# Substitutions in an antibody Fv modelled against TssJ

The target was the type VI secretion system lipoprotein TssJ from an Acidimicrobiales bacterium.

Target sequence: MLKTLRFPSVRRSVTRVGSVAAAVVLLTGCPSGDEPADETTRDSKIYVATISELADQFQIIDPIPDREPVLYVESFDADGVPLQVQVDVVAEFLDVYDVRFVDEREEALDDEFVRLPVRRGGVLVGLSPIVEGTNPTLRVELYADLRDVRAYQYTVAELDDGQWGVVGAPEPVAPQGFVTE

Starting heavy and light chains, each numbered sequentially: VH: DVQLQESGPSLVKPSQTLSLTCSVTGDFDPFSGWSWIRKFPGNRLEYMGYVTYLENTNYNPSLKSRISITRDTSKNQYYLDLNSVTTEDTATYYCANRRLDYWGQGTLVTVSA VL: DIVLTQSPATLSVTPGNSVSLSCRASQSVSRYLHWYQQKSHESPRLLIKYASTRMSGIPSRFRGRGRGTRFRLSINSVETEDFGMYFCQQSRSRSLTFGGGTKLEIK

Here is the predicted structure of the unmutated complex.
Amino acid sequence: MLKTLRFPSVRRSVTRVGSVAAAVVLLTGCPSGDEPADETTRDSKIYVATISELADQFQIIDPIPDREPVLYVESFDADGVPLQVQVDVVAEFLDVYDVRFVDEREEALDDEFVRLPVRRGGVLVGLSPIVEGTNPTLRVELYADLRDVRAYQYTVAELDDGQWGVVGAPEPVAPQGFVTE
Amino acid sequence: DVQLQESGPSLVKPSQTLSLTCSVTGDFDPFSGWSWIRKFPGNRLEYMGYVTYLENTNYNPSLKSRISITRDTSKNQYYLDLNSVTTEDTATYYCANRRLDYWGQGTLVTVSA
Amino acid sequence: DIVLTQSPATLSVTPGNSVSLSCRASQSVSRYLHWYQQKSHESPRLLIKYASTRMSGIPSRFRGRGRGTRFRLSINSVETEDFGMYFCQQSRSRSLTFGGGTKLEIK
Repeated sequence: MLKTLRFPSVRRSVTRVGSVAAAVVLLTGCPSGDEPADETTRDSKIYVATISELADQFQIIDPIPDREPVLYVESFDADGVPLQVQVDVVAEFLDVYDVRFVDEREEALDDEFVRLPVRRGGVLVGLSPIVEGTNPTLRVELYADLRDVRAYQYTVAELDDGQWGVVGAPEPVAPQGFVTE
Repeated sequence: DVQLQESGPSLVKPSQTLSLTCSVTGDFDPFSGWSWIRKFPGNRLEYMGYVTYLENTNYNPSLKSRISITRDTSKNQYYLDLNSVTTEDTATYYCANRRLDYWGQGTLVTVSA
Repeated sequence: DIVLTQSPATLSVTPGNSVSLSCRASQSVSRYLHWYQQKSHESPRLLIKYASTRMSGIPSRFRGRGRGTRFRLSINSVETEDFGMYFCQQSRSRSLTFGGGTKLEIK
């Protein structure tokens, strides 16, 4: 079993319930909102756009009866994803996906099975750092179990109305974060 | 225990902009996104689009050049603007949440000279 | 866009009999298929989410089944309150679409 590097802890205070309802009201819980609002909003929109495109193009989540599909998110950035970005992403998928950021990959995995599938019949998405440029890019990796890991490179651009979108088709690439050997 | 109420004109002239407001009250999640749907004479439903908490939108491609969905979170109001209407835009307009399990009562808008 | 085709367009039934409504998708929607009822002068009401999960308060005589491209809504022992329009709707894509509807009417 090949283990990837553990990312530095991003506080897991962001949960499905607490992030959606309480985080907007209780920004006082973590005073470390160091990034400017515009930069945080941009990163949130980029992650939302790429996750939305991945979900539309690939049948990545099979719904469990009576609840939204669960989508776990891991950051491949050593510094993690800022808390406000996590809150934004969770809020954007309210009533569509039950999005859960994890500090440790193992929190998303069901270790009762040898193939280590994702808990709750969900999927695990890995987010690379955003690579700056005229049109930023990022790698998004999709983990279903030890034998089903896919990765895609997305190119994004700001649209005229201040929204962000994926440009072109995502390009398949080799997984780097969820590497298993 | 969520209530949605559409409001706006019931009659609009061709080439004008149809503007509707959805007012939301009750025990709803403040992060919720909101949708607009319309029902034509003959019982055909058309999803028009949504607006999210971050003000991201996704519009029906057939409407993309003339639709705008916006929000005022401080008033819990969500707006539909449909430009350059024709008689074919005559329909009952509904607002709903993104999951489409809470709907407003609907408002009939007739486009006629 | 994902096209949903409902059949039949109209279904006449005597109360107490059972019926089955069909929805077919132009491409797989997995289980992201939902059923709505709309009675005269009312807003649509979500009956079944994710192909087979009844919403709270929906009578057990309503049953959904299917996966992929073929879905059915069954109503066992139709009651007079069941008459109206029935729509399927897919959420596999952010570009949500509805079927053309089936009118359930008294025979």

All structures and effects on binding were predicted by computer, and none was measured.

Step 1. The first substitution was heavy Asn58 to His, and the predicted outcome was essentially no change in binding. Neither side chain at this CDR-H2 position made lasting contact with the target, so there was probably little to gain or lose. The starting design remained the running best.

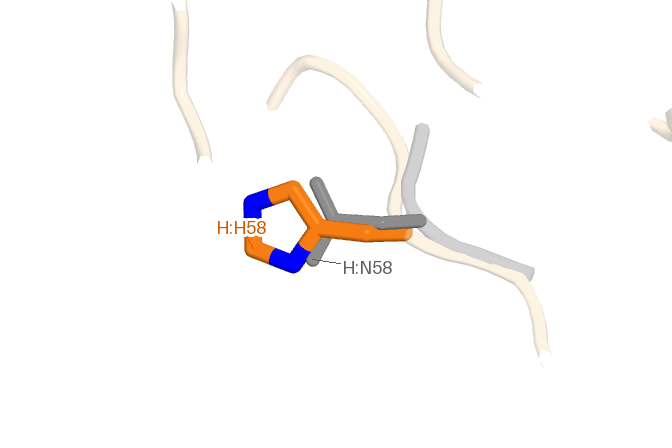
Heavy Asn58 to His, with the old side chain gray and the new one orange; target residues, blue in these close-ups, are too distant to appear here. Dashes in these pictures mark polar contacts in a single prediction; the description keeps to bonds found in a majority of the models.

Step 2. One would expect the light Ser93 to Gln variant to bind more tightly than the running best. In CDR-L3, serine had only grazed Asp56, on a target helix. Glutamine lay against that residue and hydrogen-bonded to its backbone, probably because the longer side chain brought a polar group within reach. This variant became the running best.

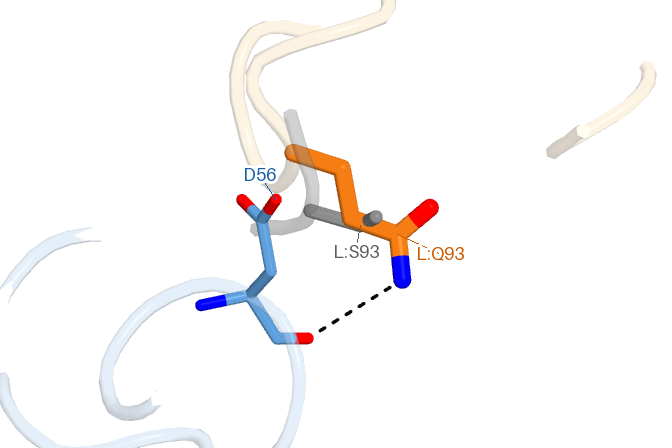
Light Ser93 to Gln, with target Asp56.

Step 3. Following heavy Leu54 to Phe, the complex was predicted to be far less stable. This CDR-H2 leucine had rested against Asp88 and Glu92 on a target helix, its backbone hydrogen-bonding to Glu92. The variant could not be placed reliably on the target, so its contacts are unknown, but a rigid aromatic ring may have been too bulky here. Leucine stayed.

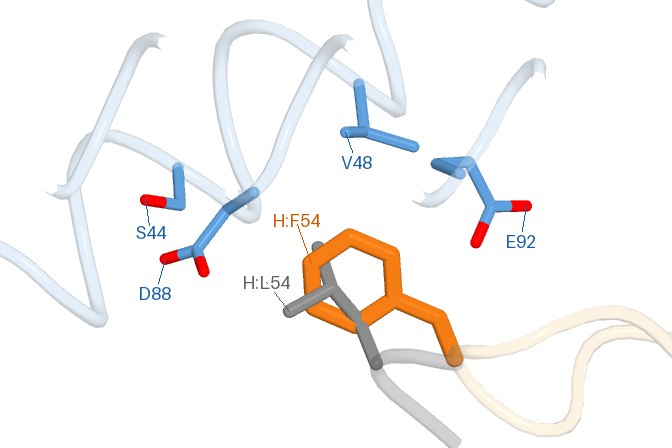
Heavy Leu54 to Phe, with target Val48, Asp88 and Glu92.

Step 4. Predicted affinity after light Arg92 to Met stood far below that of the running best. The CDR-L3 arginine had hydrogen-bonded to the backbone of target Ala55 and Phe58, whereas methionine simply leaned on target Gln59. Neighbouring light Gln93 also lost its hydrogen bond and packing with target Asp56, and this wider disturbance may explain the size of the drop. Arginine was kept.

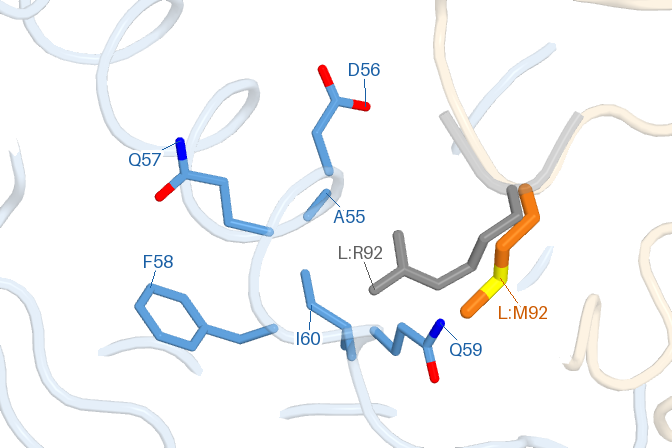
Light Arg92 to Met, with target Ala55, Asp56, Phe58 and Gln59.

Step 5. Heavy Asp29 was changed to Pro, and the modelled result was a decline in binding. In CDR-H1, aspartate had touched target Val20 and Leu94, and proline retained only Leu94. The lost contact, or proline's restriction of the loop backbone, could have been responsible. The substitution was dropped.

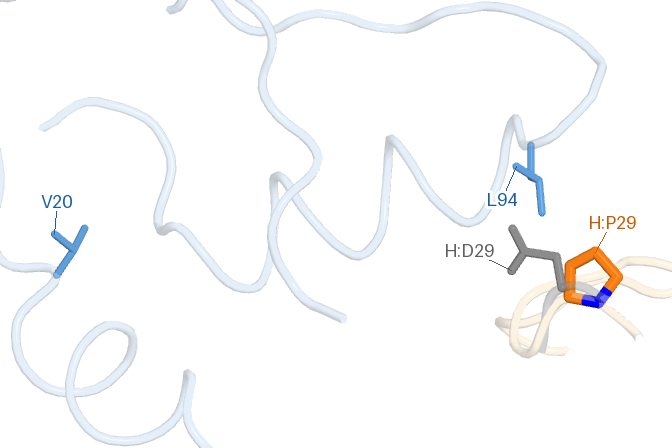
Heavy Asp29 to Pro, with target Val20 and Leu94.

Step 6. The heavy Thr57 to Tyr variant was expected to bind about as tightly as the running best. This CDR-H2 threonine had hydrogen-bonded through both backbone and side chain to Gln163, on a target strand. Tyrosine packed against Gln163 instead, and heavy Phe31 gained contact with target Val14. The new packing may have offset the lost bonds. Threonine stayed.

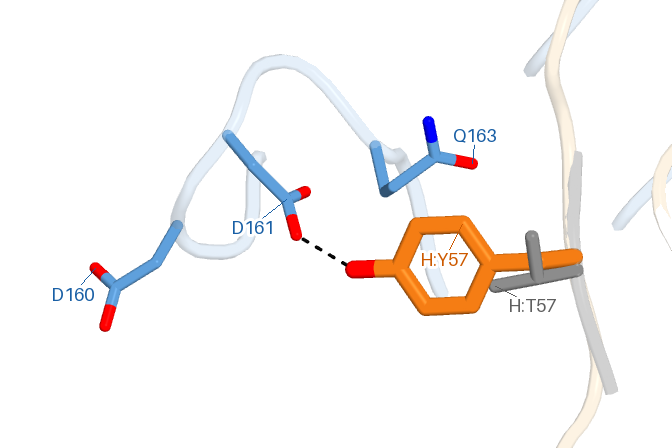
Heavy Thr57 to Tyr, with target Asp161 and Gln163.

Step 7. With heavy Tyr53 changed to Asn, the modelled complex was much less stable. The CDR-H2 tyrosine had only brushed target Glu92, and the variant gave no dependable binding arrangement. So slight a contact does not explain so large a loss, although the ring may have helped shape the loop. Tyrosine was retained.

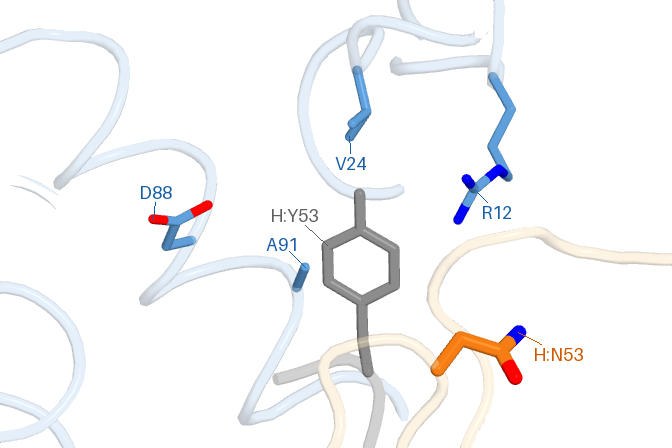
Heavy Tyr53 to Asn, overlaid on the earlier design's pose, with target Asp88 and Ala91.

Step 8. After heavy Tyr53 to Arg, computed affinity fell below that of the running best. Arginine replaced tyrosine's faint contact with target Glu92 by a salt bridge to target Asp88. Pairing charges on this acidic helix apparently could not make up for the missing ring, though the loss was smaller than with asparagine. Tyrosine again stayed.

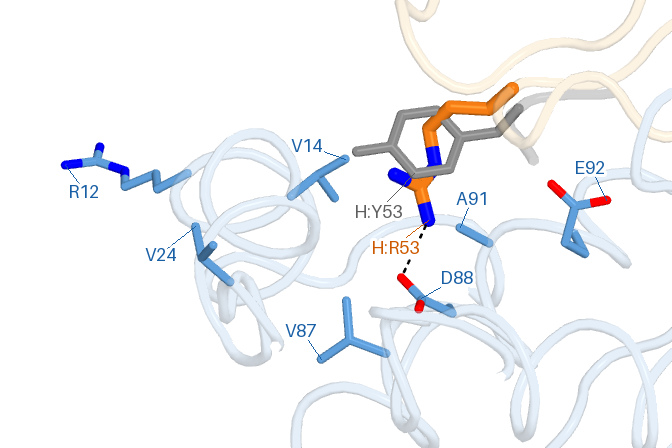
Heavy Tyr53 to Arg, with target Asp88, Ala91 and Glu92.

Step 9. The next substitution was light Arg92 to Ile, for which the prediction was weaker binding. Like methionine, isoleucine sat against target Gln59 and made no bonds to the backbone of target Ala55 or Phe58. Light Gln93 kept its contacts this time, which may be why the loss was smaller. A nonpolar side chain seemed ill suited to this polar stretch of backbone, and arginine remained.

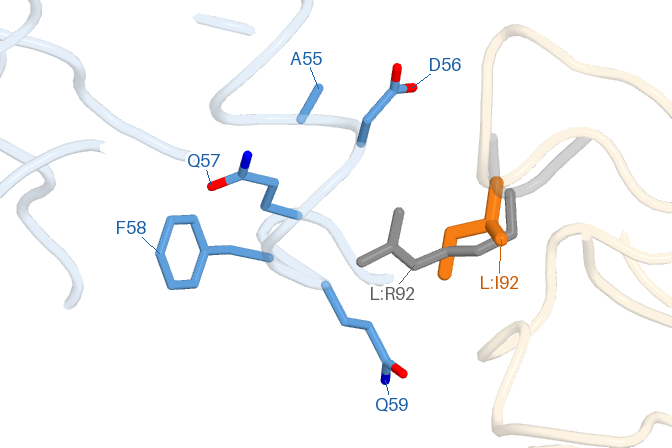
Light Arg92 to Ile, with target Ala55, Phe58 and Gln59.

Step 10. Compared with the running best, the heavy Leu54 to Ile variant would be expected to bind more tightly. Isoleucine still nestled against target Asp88 and Glu92, although the backbone hydrogen bond to Glu92 disappeared. The contacts alone do not explain the gain; branching nearer the backbone may have fitted the helix surface better at the same size. This variant, which also carried light Gln93, became the running best.

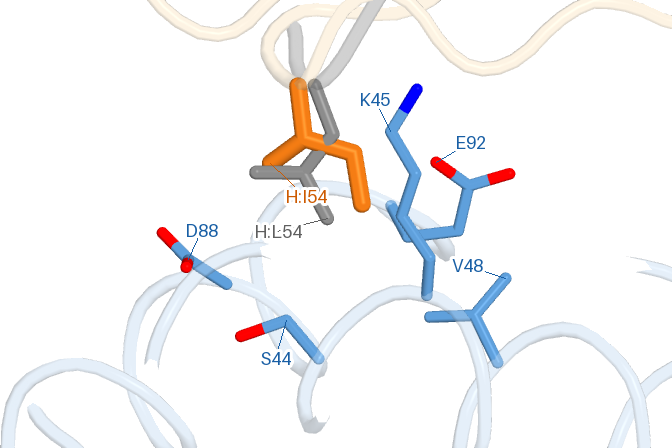
Heavy Leu54 to Ile, with target Val48, Asp88 and Glu92.

Step 11. Following heavy Asn56 to Ile, the computed complex was less stable. In CDR-H2, asparagine had both touched and hydrogen-bonded to target Glu92. Isoleucine spread across target Lys45, Val48 and Glu92, but its side chain could not supply that bond. Heavy Ile54 gained a backbone bond to Glu92, while heavy Tyr53 lost a contact it had been making with target Ala91. A polar partner for the glutamate seemed worth more than extra packing, and asparagine stayed.

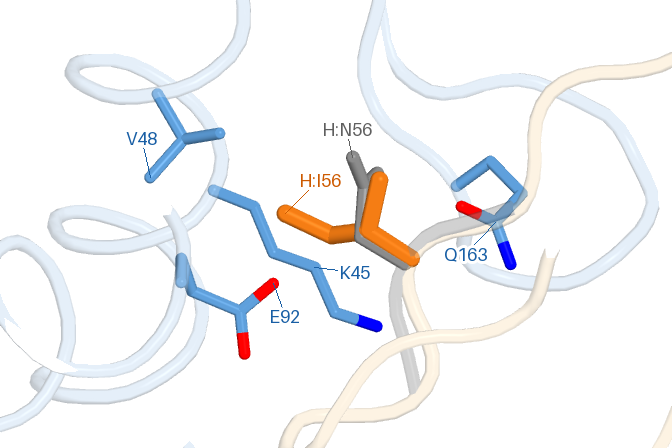
Heavy Asn56 to Ile, with target Lys45, Val48 and Glu92.

Step 12. Modelled affinity after heavy Pro30 to Val stood roughly level with that of the running best. Neither residue at this CDR-H1 position engaged the target consistently, which may explain the tolerance, although the Fv did shift on the target. Proline was kept.

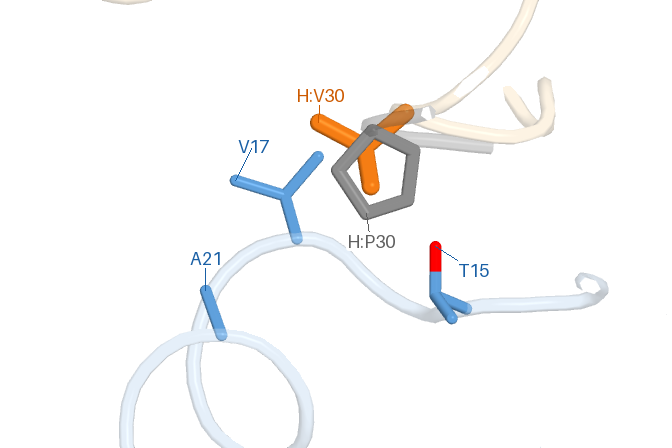
Heavy Pro30 to Val, with target Thr15, Val17 and Ala21.

Step 13. Heavy Ile54 was replaced by Thr, and the predicted outcome was a steep decline in binding. Threonine kept the contact with target Asp88 but traded packing against Glu92 for a hydrogen bond. Heavy Asn56 gained a bond to target Lys45, and heavy Tyr53 lost touch with target Ala91. Threonine branches like isoleucine but is smaller and polar, so nonpolar bulk probably mattered more here than added hydrogen bonds. Isoleucine stayed.

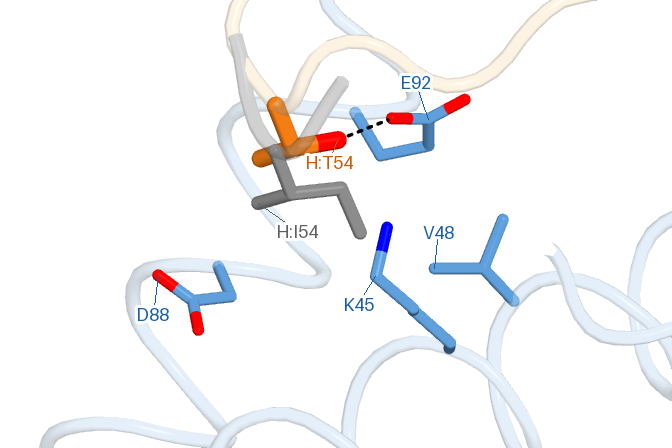
Heavy Ile54 to Thr, with target Lys45, Asp88 and Glu92.

Step 14. One would expect the light Arg92 to Asn variant to bind about as tightly as the running best. Asparagine gave up the bonds to the backbone of target Ala55 and Phe58 and only skimmed target Ala55, Asp56 and Gln59. Meanwhile, light Ser28 took over from light Ser30 in hydrogen-bonding to Gln59. Arginine's bonds thus appeared dispensable when the replacement was polar, perhaps helped by this rearrangement. The running best was unchanged.

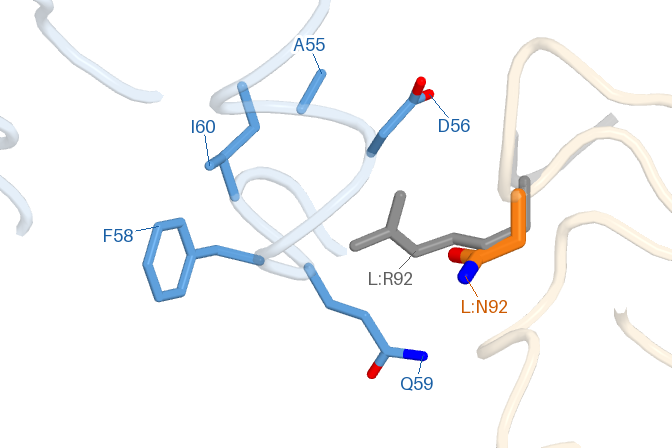
Light Arg92 to Asn, with target Ala55, Asp56, Phe58 and Gln59.

Step 15. After heavy Asp27 to Ala, the predicted complex was about equally stable. Neither side chain at this CDR-H1 position held on to the target, and a new contact between heavy Pro30 and target Leu5 brought no evident benefit. Aspartate was retained.

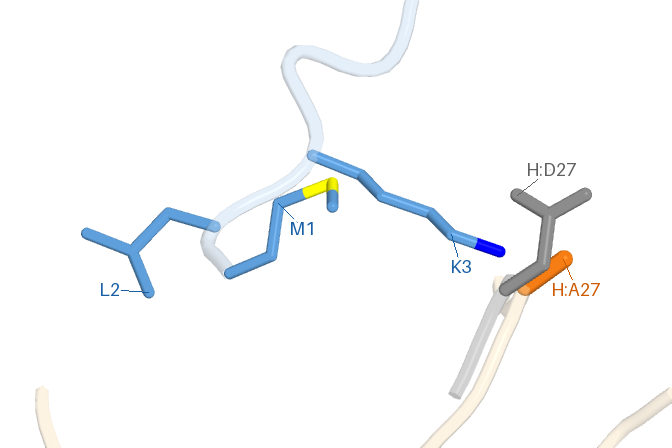
Heavy Asp27 to Ala, with target Met1, Leu2 and Lys3.

The best design overall came from step 10 and combined light Ser93 to Gln with heavy Leu54 to Ile. It was predicted to bind far better than the starting design, and its interface was modelled with confidence.

Final sequences: VH: DVQLQESGPSLVKPSQTLSLTCSVTGDFDPFSGWSWIRKFPGNRLEYMGYVTYIENTNYNPSLKSRISITRDTSKNQYYLDLNSVTTEDTATYYCANRRLDYWGQGTLVTVSA VL: DIVLTQSPATLSVTPGNSVSLSCRASQSVSRYLHWYQQKSHESPRLLIKYASTRMSGIPSRFRGRGRGTRFRLSINSVETEDFGMYFCQQSRQRSLTFGGGTKLEIK

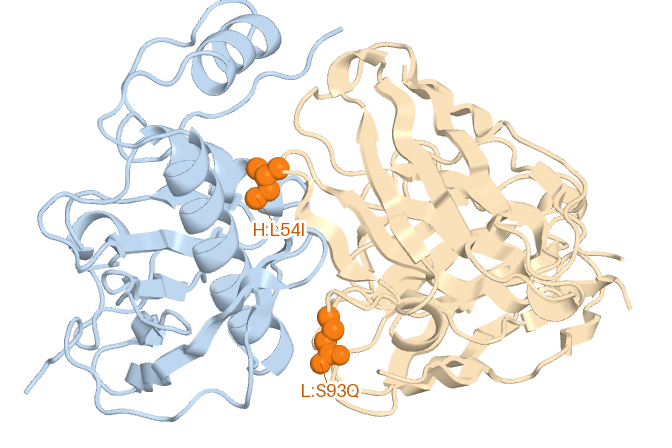
The whole final complex, with the target pale blue, the binder pale orange and the side chains that differ from the start as orange spheres.

On the heavy side, the predictions favored a close fit of CDR-H2 to the target helix bearing Asp88, Ala91 and Glu92. That meant a medium-sized aliphatic residue at heavy 54, preferably isoleucine, with tyrosine at heavy 53 and a hydrogen-bonding asparagine at heavy 56. On the light side, they favored glutamine at light 93 to reach target Asp56, and a polar residue, arginine or asparagine, at light 92.

Other contacts supported the modelled interface but were never varied. Heavy Arg99 formed salt bridges with target Glu68 and Asp95, light Arg94 with target Glu53 and Asp56, and light Arg67 with target Asp62. Heavy Thr52 and Arg98 hydrogen-bonded to target Glu92, heavy Phe31 covered target Val87 and Ala91, and light Tyr32 and Tyr50 lay against target Pro63.

The predictions argued against phenylalanine or threonine at heavy 54, asparagine or arginine at heavy 53, proline at heavy 29, and nonpolar replacements at heavy 56 or light 92. Heavy 27, 30, 57 and 58 each tolerated the substitution tried. Acidic as this target surface is, an added salt bridge or hydrogen bond was not enough to improve predicted binding where it came at the cost of a well-fitting side chain.